# A nanobody against an Ignisphaera MoaD/ThiS family protein

The starting design is a 113-residue nanobody that sits against a strand and a neighbouring helix of its target, a MoaD/ThiS family protein from Ignisphaera. Every structure and every effect on binding described here comes from computation, not from experiment.

Target sequence: MKIRLIGFSGQKYSLDIEHIESETIRDIVTRVKKVLNLSFDDDEIMVVCNDKQLYLDDPIPSGCNEIELYPLAHGG

Starting nanobody: QVQLQESGGGLVQPGGSLRLSCAASGTILSDDVLGWYRQAPGKERELVASIDVEGTQVYAESVEGRFTISRDNVKNTLYLQMNSLKPEDTAMYYCRDLDDGSWGQGTQVTVSS

Predicted starting complex, target first:
């Protein structure tokens, strides 16, 4: 499964990970934050697969082969 | 005291290859998240690739498919294999231990015809 980060520090990053069937979106995001040395809160990102927003406690949907992460601006 | 020393940089033609090495002392690289950064003239340092303790690799999309990060835990050394080099890859390349924030001194890579 491929993870793409779009707009973090103005860059695009990509990684391939082996998906463990019991992992949630939160588990994936936690690994991504560590390997990229990023710190953001759960409400500072949007997670997308197949044009559908996913939430951190969701399981990874079947047919989701690429997950995109986008940063969200903090609301004022 | 952690010390990181890069080597393997140089001048190469477009389409060429280089392999960068980062030797470490004062730390055990197998326990840490490691990365290669680069800084082109007049630009900020940017992460090029990183590798975690489980071997998960991350790449900037501008280098994906051309660069490969790897680690030799026996030699306590981090590598960056750079293939299909382009002029836009010209930069000073730095090794970093992302867990403690240590930087190497850098090695220059210049891609020019």

Residues are numbered sequentially along each chain, not by an antibody scheme. The nanobody mainly presents CDR2 and the framework on either side of it. Its Tyr59 and Glu61 form main-chain hydrogen bonds with target Ser14 and Lys12, while its Leu47 and Val58 cover a hydrophobic patch made of target Tyr13, Leu15, Val35 and Leu36. Around this centre, binder Glu54, Glu61 and Glu64 form salt bridges with target Arg31, Arg4 and Lys2, respectively.

Each step mutates the incumbent, the best design so far, and is judged against it.

## 1. Ile51→Trp

Binder Ile51 lies in CDR2 and has no steady contact with the target. With tryptophan here, the nanobody is predicted to bind worse, and the mutation is dropped. No reliable complex emerges, so contacts cannot explain the loss. The large indole may disturb the loop between binder Ser50 and Asp52, which both meet target Val35.

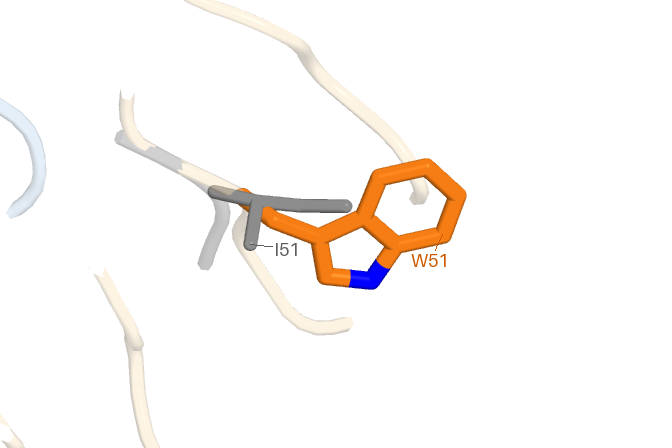
Ile51→Trp is shown with the old side chain gray and the new one orange; target residues, blue in the close-ups, are too distant to appear here. Dashes in these pictures mark polar contacts in a single prediction; the description keeps to bonds found in a majority of the models.

## 2. Asp52→Gln

Asp52, also in CDR2, rests against target Val35. The glutamine variant is predicted to bind worse and is set aside. Its placement on the target is uncertain. Glutamine is longer and uncharged, and either difference could matter beside a helix carrying the basic target residues Arg31 and Lys34.

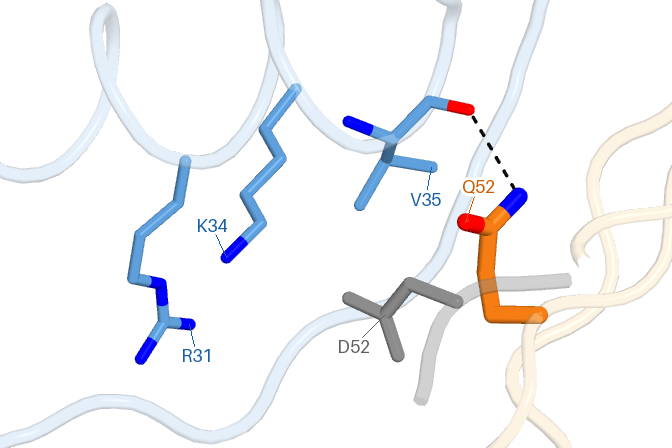
Asp52→Gln is shown with target Arg31, Lys34 and Val35.

## 3. Leu98→Tyr

Leu98 in CDR3 leans on target Asn37, just beyond the helix. Predicted binding is about the same with tyrosine, so leucine stays. The new ring meets the same asparagine, suggesting that the site has room for an aromatic group.

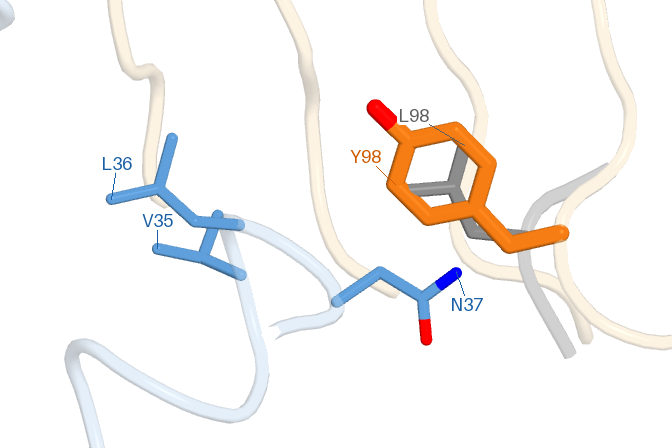
Leu98→Tyr appears beside target Val35, Leu36 and Asn37.

## 4. Ile51→Leu, Thr56→Ser, Tyr59→Arg and Leu98→Arg

In the incumbent, Ile51 has no regular partner and Thr56 only grazes the target's strand and helix. Binder Tyr59 pairs with the main chain of target Ser14, and Leu98 meets target Asn37. The combination is predicted to bind worse and is discarded. It has no well-defined pose, and no single mutation can be blamed.

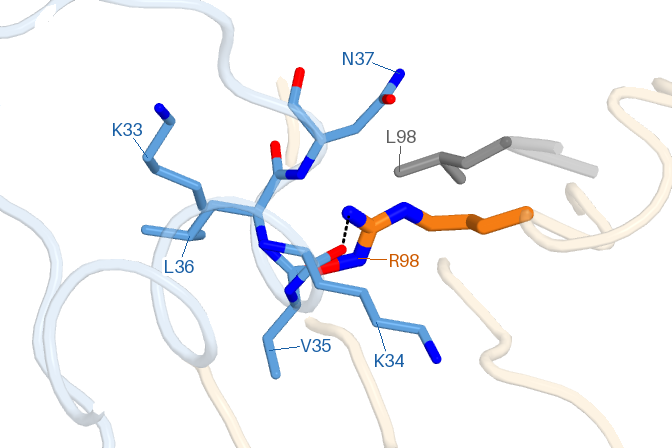
Leu98→Arg is shown with target Lys33 through Asn37.

## 5. Val33→Tyr, Ile51→Leu, Val58→Ser and Tyr59→Lys

Val33 in CDR1 touches target Lys34 and Val35, and binder Val58 covers the hydrophobic patch. They change along with the non-contacting Ile51 and the strand-pairing Tyr59. Worse binding is predicted, and the incumbent stands. The variant cannot be placed with confidence. Putting a hydroxyl on the patch is one possible cause, though this step does not isolate it.

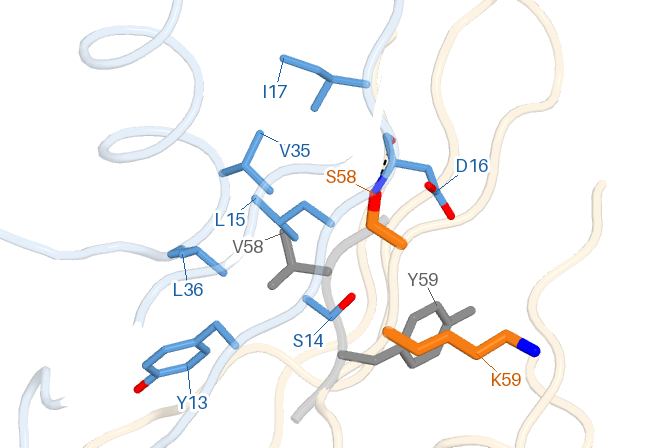
Val58→Ser and Tyr59→Lys are shown with target Tyr13 through Ile17, Val35 and Leu36.

## 6. Thr56→Asn, Val58→Phe, Tyr59→Met and Leu98→Tyr

These mutations replace the binder's lightly engaged Thr56, Val58 on the patch, Tyr59 beside target Ser14 and Leu98 beside target Asn37. The variant is predicted to bind worse and is not kept. Its contacts are unresolved. Since Leu98→Tyr is neutral alone, suspicion falls on the CDR2 changes, perhaps on crowding by Phe58.

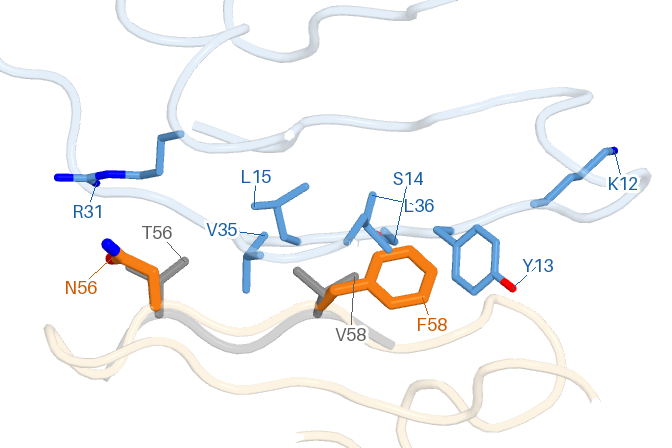
Val58→Phe and Thr56→Asn, laid onto the earlier design's pose, appear near target Tyr13, Leu15, Arg31, Val35 and Leu36.

## 7. Arg96→Met

Arg96 in CDR3 just brushes target Asn37. With methionine the nanobody is predicted to bind worse, so arginine remains. No dependable pose is found, and so slight a contact hardly explains the result. Arginine may instead help to shape the binder's own surface.

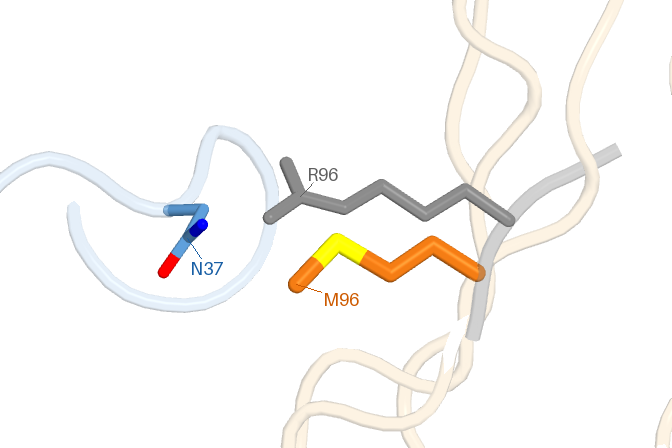
Arg96→Met is shown with target Asn37.

## 8. Val33→Ile

Binder Val33 lies against target Lys34 and Val35, and isoleucine extends it by one carbon. The prediction is for worse binding, and valine is retained. Without a trustworthy complex the reason is tentative, but there may be little room for a larger branched residue against the helix.

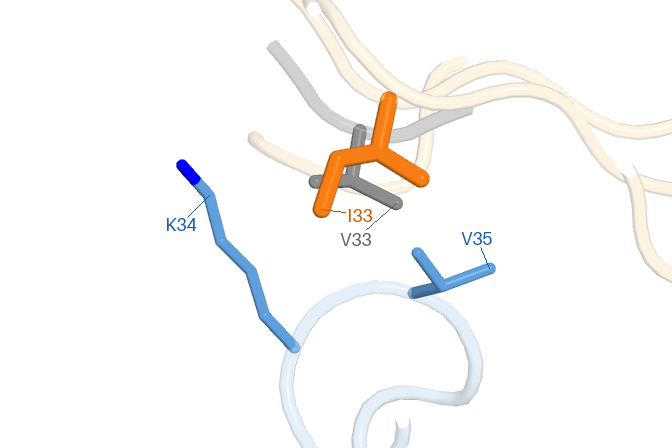
Val33→Ile appears beside target Lys34 and Val35.

## 9. Val58→Ser

Binder Val58 contacts target Tyr13, Leu15, Val35 and Leu36. With serine as its only change, the nanobody is predicted to bind worse, and the starting design remains the incumbent. The variant settles into no convincing pose. A hydroxyl buried among these side chains would probably give up water without finding a good replacement partner.

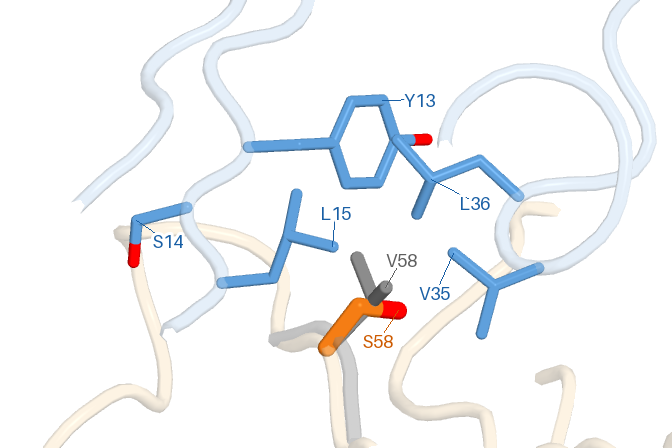
Val58→Ser is shown with target Tyr13, Ser14, Leu15, Val35 and Leu36.

## 10. Leu98→Phe

Binder Leu98, which touches target Asn37, now becomes phenylalanine. This variant is predicted to bind better and becomes the incumbent. Phe98 reaches target Val35 as well as Asn37, and binder Ser50 also settles against Val35, although binder Glu64 loses its salt bridge to target Lys2. Fuller coverage of the helix end is the likely benefit. Tyrosine brings no such gain in step 3, so its hydroxyl may offset what the ring offers.

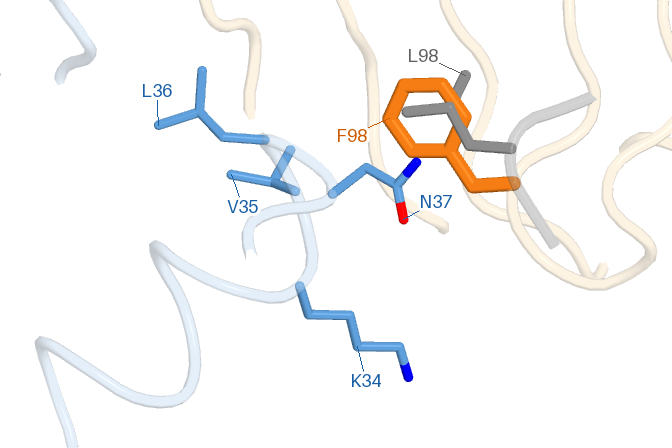
Leu98→Phe is shown with target Lys34 through Asn37.

## 11. Val58→Ala

In the Phe98 incumbent, Val58 still spans target Tyr13, Leu15, Val35 and Leu36. Trimming it to alanine gives a design predicted to bind better, and the mutation is carried forward. Ala58 touches only Val35 and Leu36, while the salt bridge from binder Glu64 to target Lys2 returns.

A smaller side chain may let the surrounding surfaces seat more comfortably while keeping the patch nonpolar. That reading fits the result with serine, which is small but polar, although serine is tested before Phe98 is present.

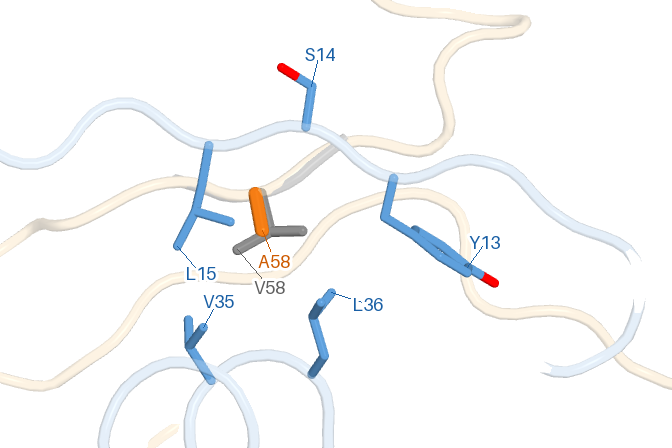
Val58→Ala appears with target Tyr13, Ser14, Leu15, Val35 and Leu36.

## 12. Tyr59→Arg

Binder Tyr59 holds target Ser14 through a bond between main chains. The arginine variant is predicted to bind about as well, and the incumbent is unchanged. Arg59 keeps that bond, adds another to the Ser14 backbone and forms a salt bridge with target Asp16. Meanwhile, binder Leu47 loses its backbone hydrogen bond to target Tyr13. That loss, or the cost of taking water from charged groups, may cancel the gains.

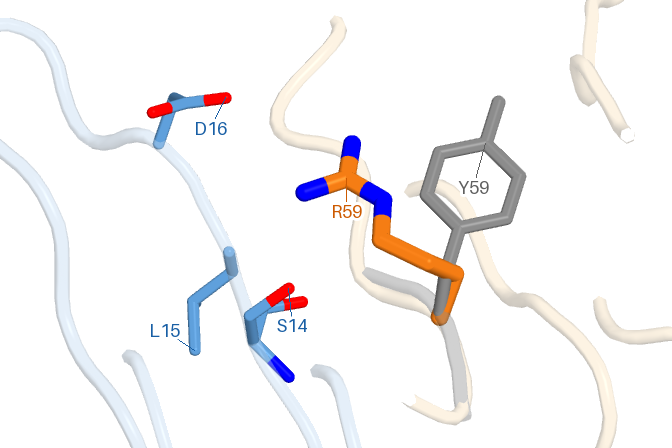
Tyr59→Arg is shown with target Ser14, Leu15 and Asp16.

## 13. Val33→Ser

Serine replaces binder Val33 where it meets target Lys34 and Val35. Predicted binding is essentially unchanged, so the incumbent keeps valine. Ser33 merely skims Lys34, which suggests that valine's contacts contribute little. Taken with step 8, the position seems to accept shrinking more readily than growth.

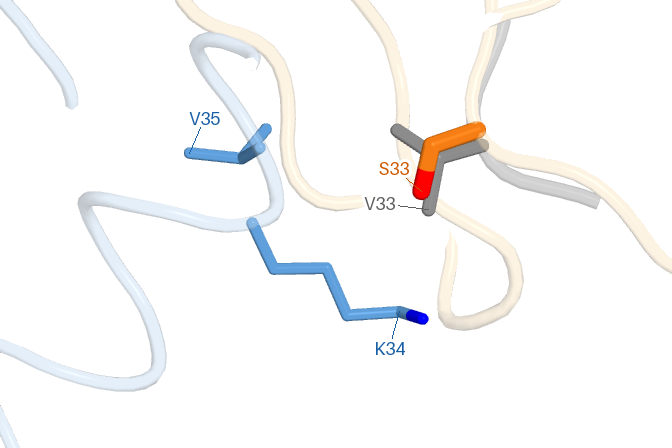
Val33→Ser appears beside target Lys34 and Val35.

## 14. Val33→Ser, Val53→Ser, Thr56→Tyr and Tyr59→Arg

In the incumbent, Val33 touches the target helix, Val53 has no steady partner, Thr56 now hydrogen-bonds to target Arg31, and Tyr59 pairs with target Ser14. With all four replaced, the nanobody is predicted to bind better and takes over as incumbent.

Ser53 gains a hydrogen bond to target Lys34, which binder Asp52 now also touches. Tyr56 keeps a hydrogen bond to Arg31 and lies against both it and target Ile17, linking helix and strand. Arg59 again engages target Ser14 and Asp16, while Ser33 stays marginal. Because Ser33 and Arg59 are each neutral alone, Ser53 and Tyr56 are plausible sources of the gain, but neither is isolated and the mutations may cooperate.

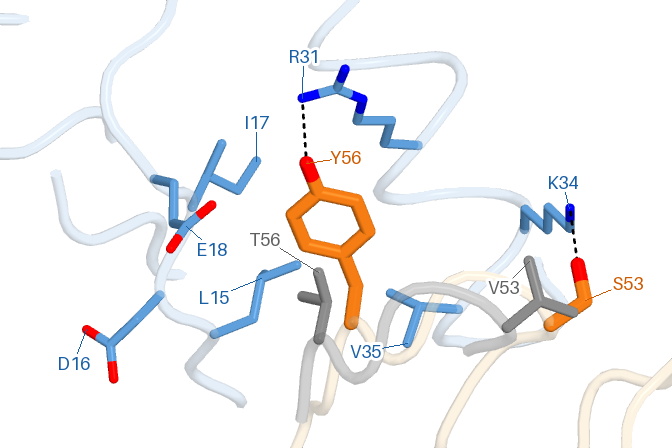
Thr56→Tyr and Val53→Ser are shown with target Leu15 through Glu18, Arg31, Lys34 and Val35.

## 15. Phe98→Asp

In this incumbent, Phe98 rests on target Asn37 alone. The aspartate variant is predicted to bind worse, so phenylalanine stays. Asp98 still meets Asn37, but binder Leu47 loses its backbone bond to target Tyr13, and binder Ala58 parts from target Val35. Exchanging a broad nonpolar ring for a small charged group apparently alters how the wider interface sits.

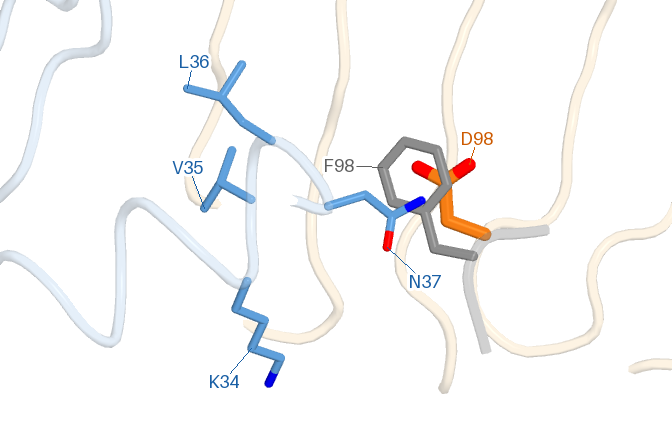
Phe98→Asp is shown with target Lys34 through Asn37.

## 16. Ser33→Thr, Ile51→Leu, Arg59→Lys and Arg96→Trp

Binder Ser33, Ile51 and Arg96 make only glancing contact with target Lys34, Val35 and Asn37, respectively, while Arg59 engages target Ser14 and Asp16. This variant is predicted to bind far worse and is rejected.

Thr33 gains contact with target Val35, but Leu51 and Trp96 have no steady partners. Lys59 retains only the main-chain pairing, and binder Leu47 comes away from target Leu36. The lost interactions at position 59 may contribute, as may the removal of Arg96, which is also unfavorable in step 7. Their shares cannot be separated.

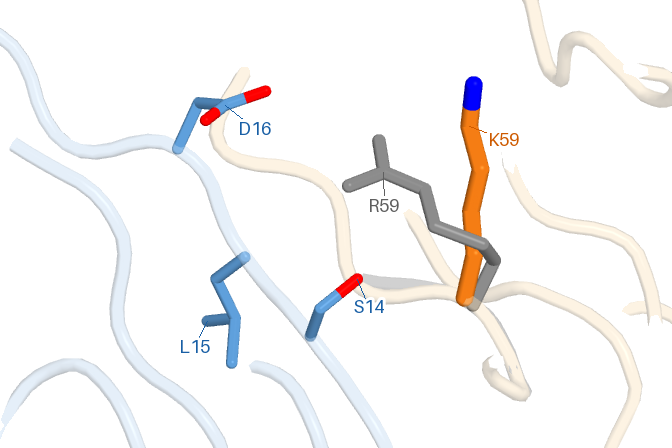
Arg59→Lys is shown with target Ser14, Leu15 and Asp16.

## The final design

The best design is that of step 14, which is predicted to bind far better than the start and has a confidently modelled interface. It carries Val33→Ser, Val53→Ser, Thr56→Tyr, Val58→Ala, Tyr59→Arg and Leu98→Phe.

Final nanobody: QVQLQESGGGLVQPGGSLRLSCAASGTILSDDSLGWYRQAPGKERELVASIDSEGYQARAESVEGRFTISRDNVKNTLYLQMNSLKPEDTAMYYCRDFDDGSWGQGTQVTVSS

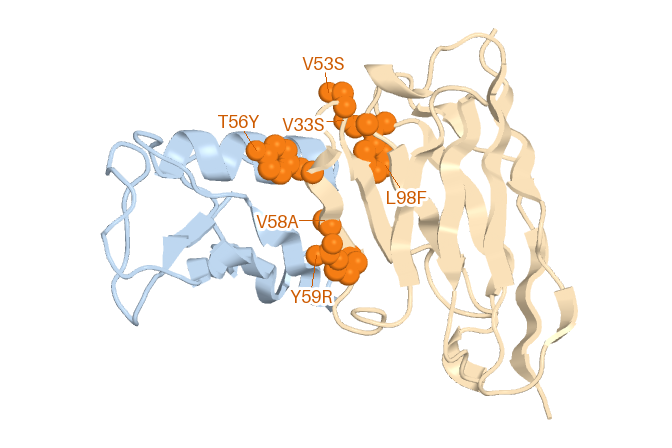
The final complex is shown with the target pale blue, the binder pale orange and the side chains that differ from the start as orange spheres.

## What this target wants from a binder

The predictions favor a binder that pairs with the target's strand while covering the end of its helix. Binder positions 59 and 61 supply the main-chain bonds, Leu47 and Ala60 lie against target Tyr13, and Glu46 and Ser50 hydrogen-bond to target Gln11 and the Val35 backbone. Binder Glu61 and Glu64 complement target Arg4 and Lys2.

The clearest predicted preferences are for a small nonpolar residue at binder position 58, over target Val35 and Leu36, and for phenylalanine at 98, beside target Asn37. Binder Ser53, Tyr56 and Arg59 are favored as a set, together with Ser33. They offer a hydroxyl to target Lys34, a ring to Ile17 and Arg31, and a positive charge to Asp16.

The predictions disfavor serine at binder position 58, aspartate at 98, glutamine at 52 and added bulk at 33 or 51. They also favor leaving Arg96 in place, slight as its contact with the target is.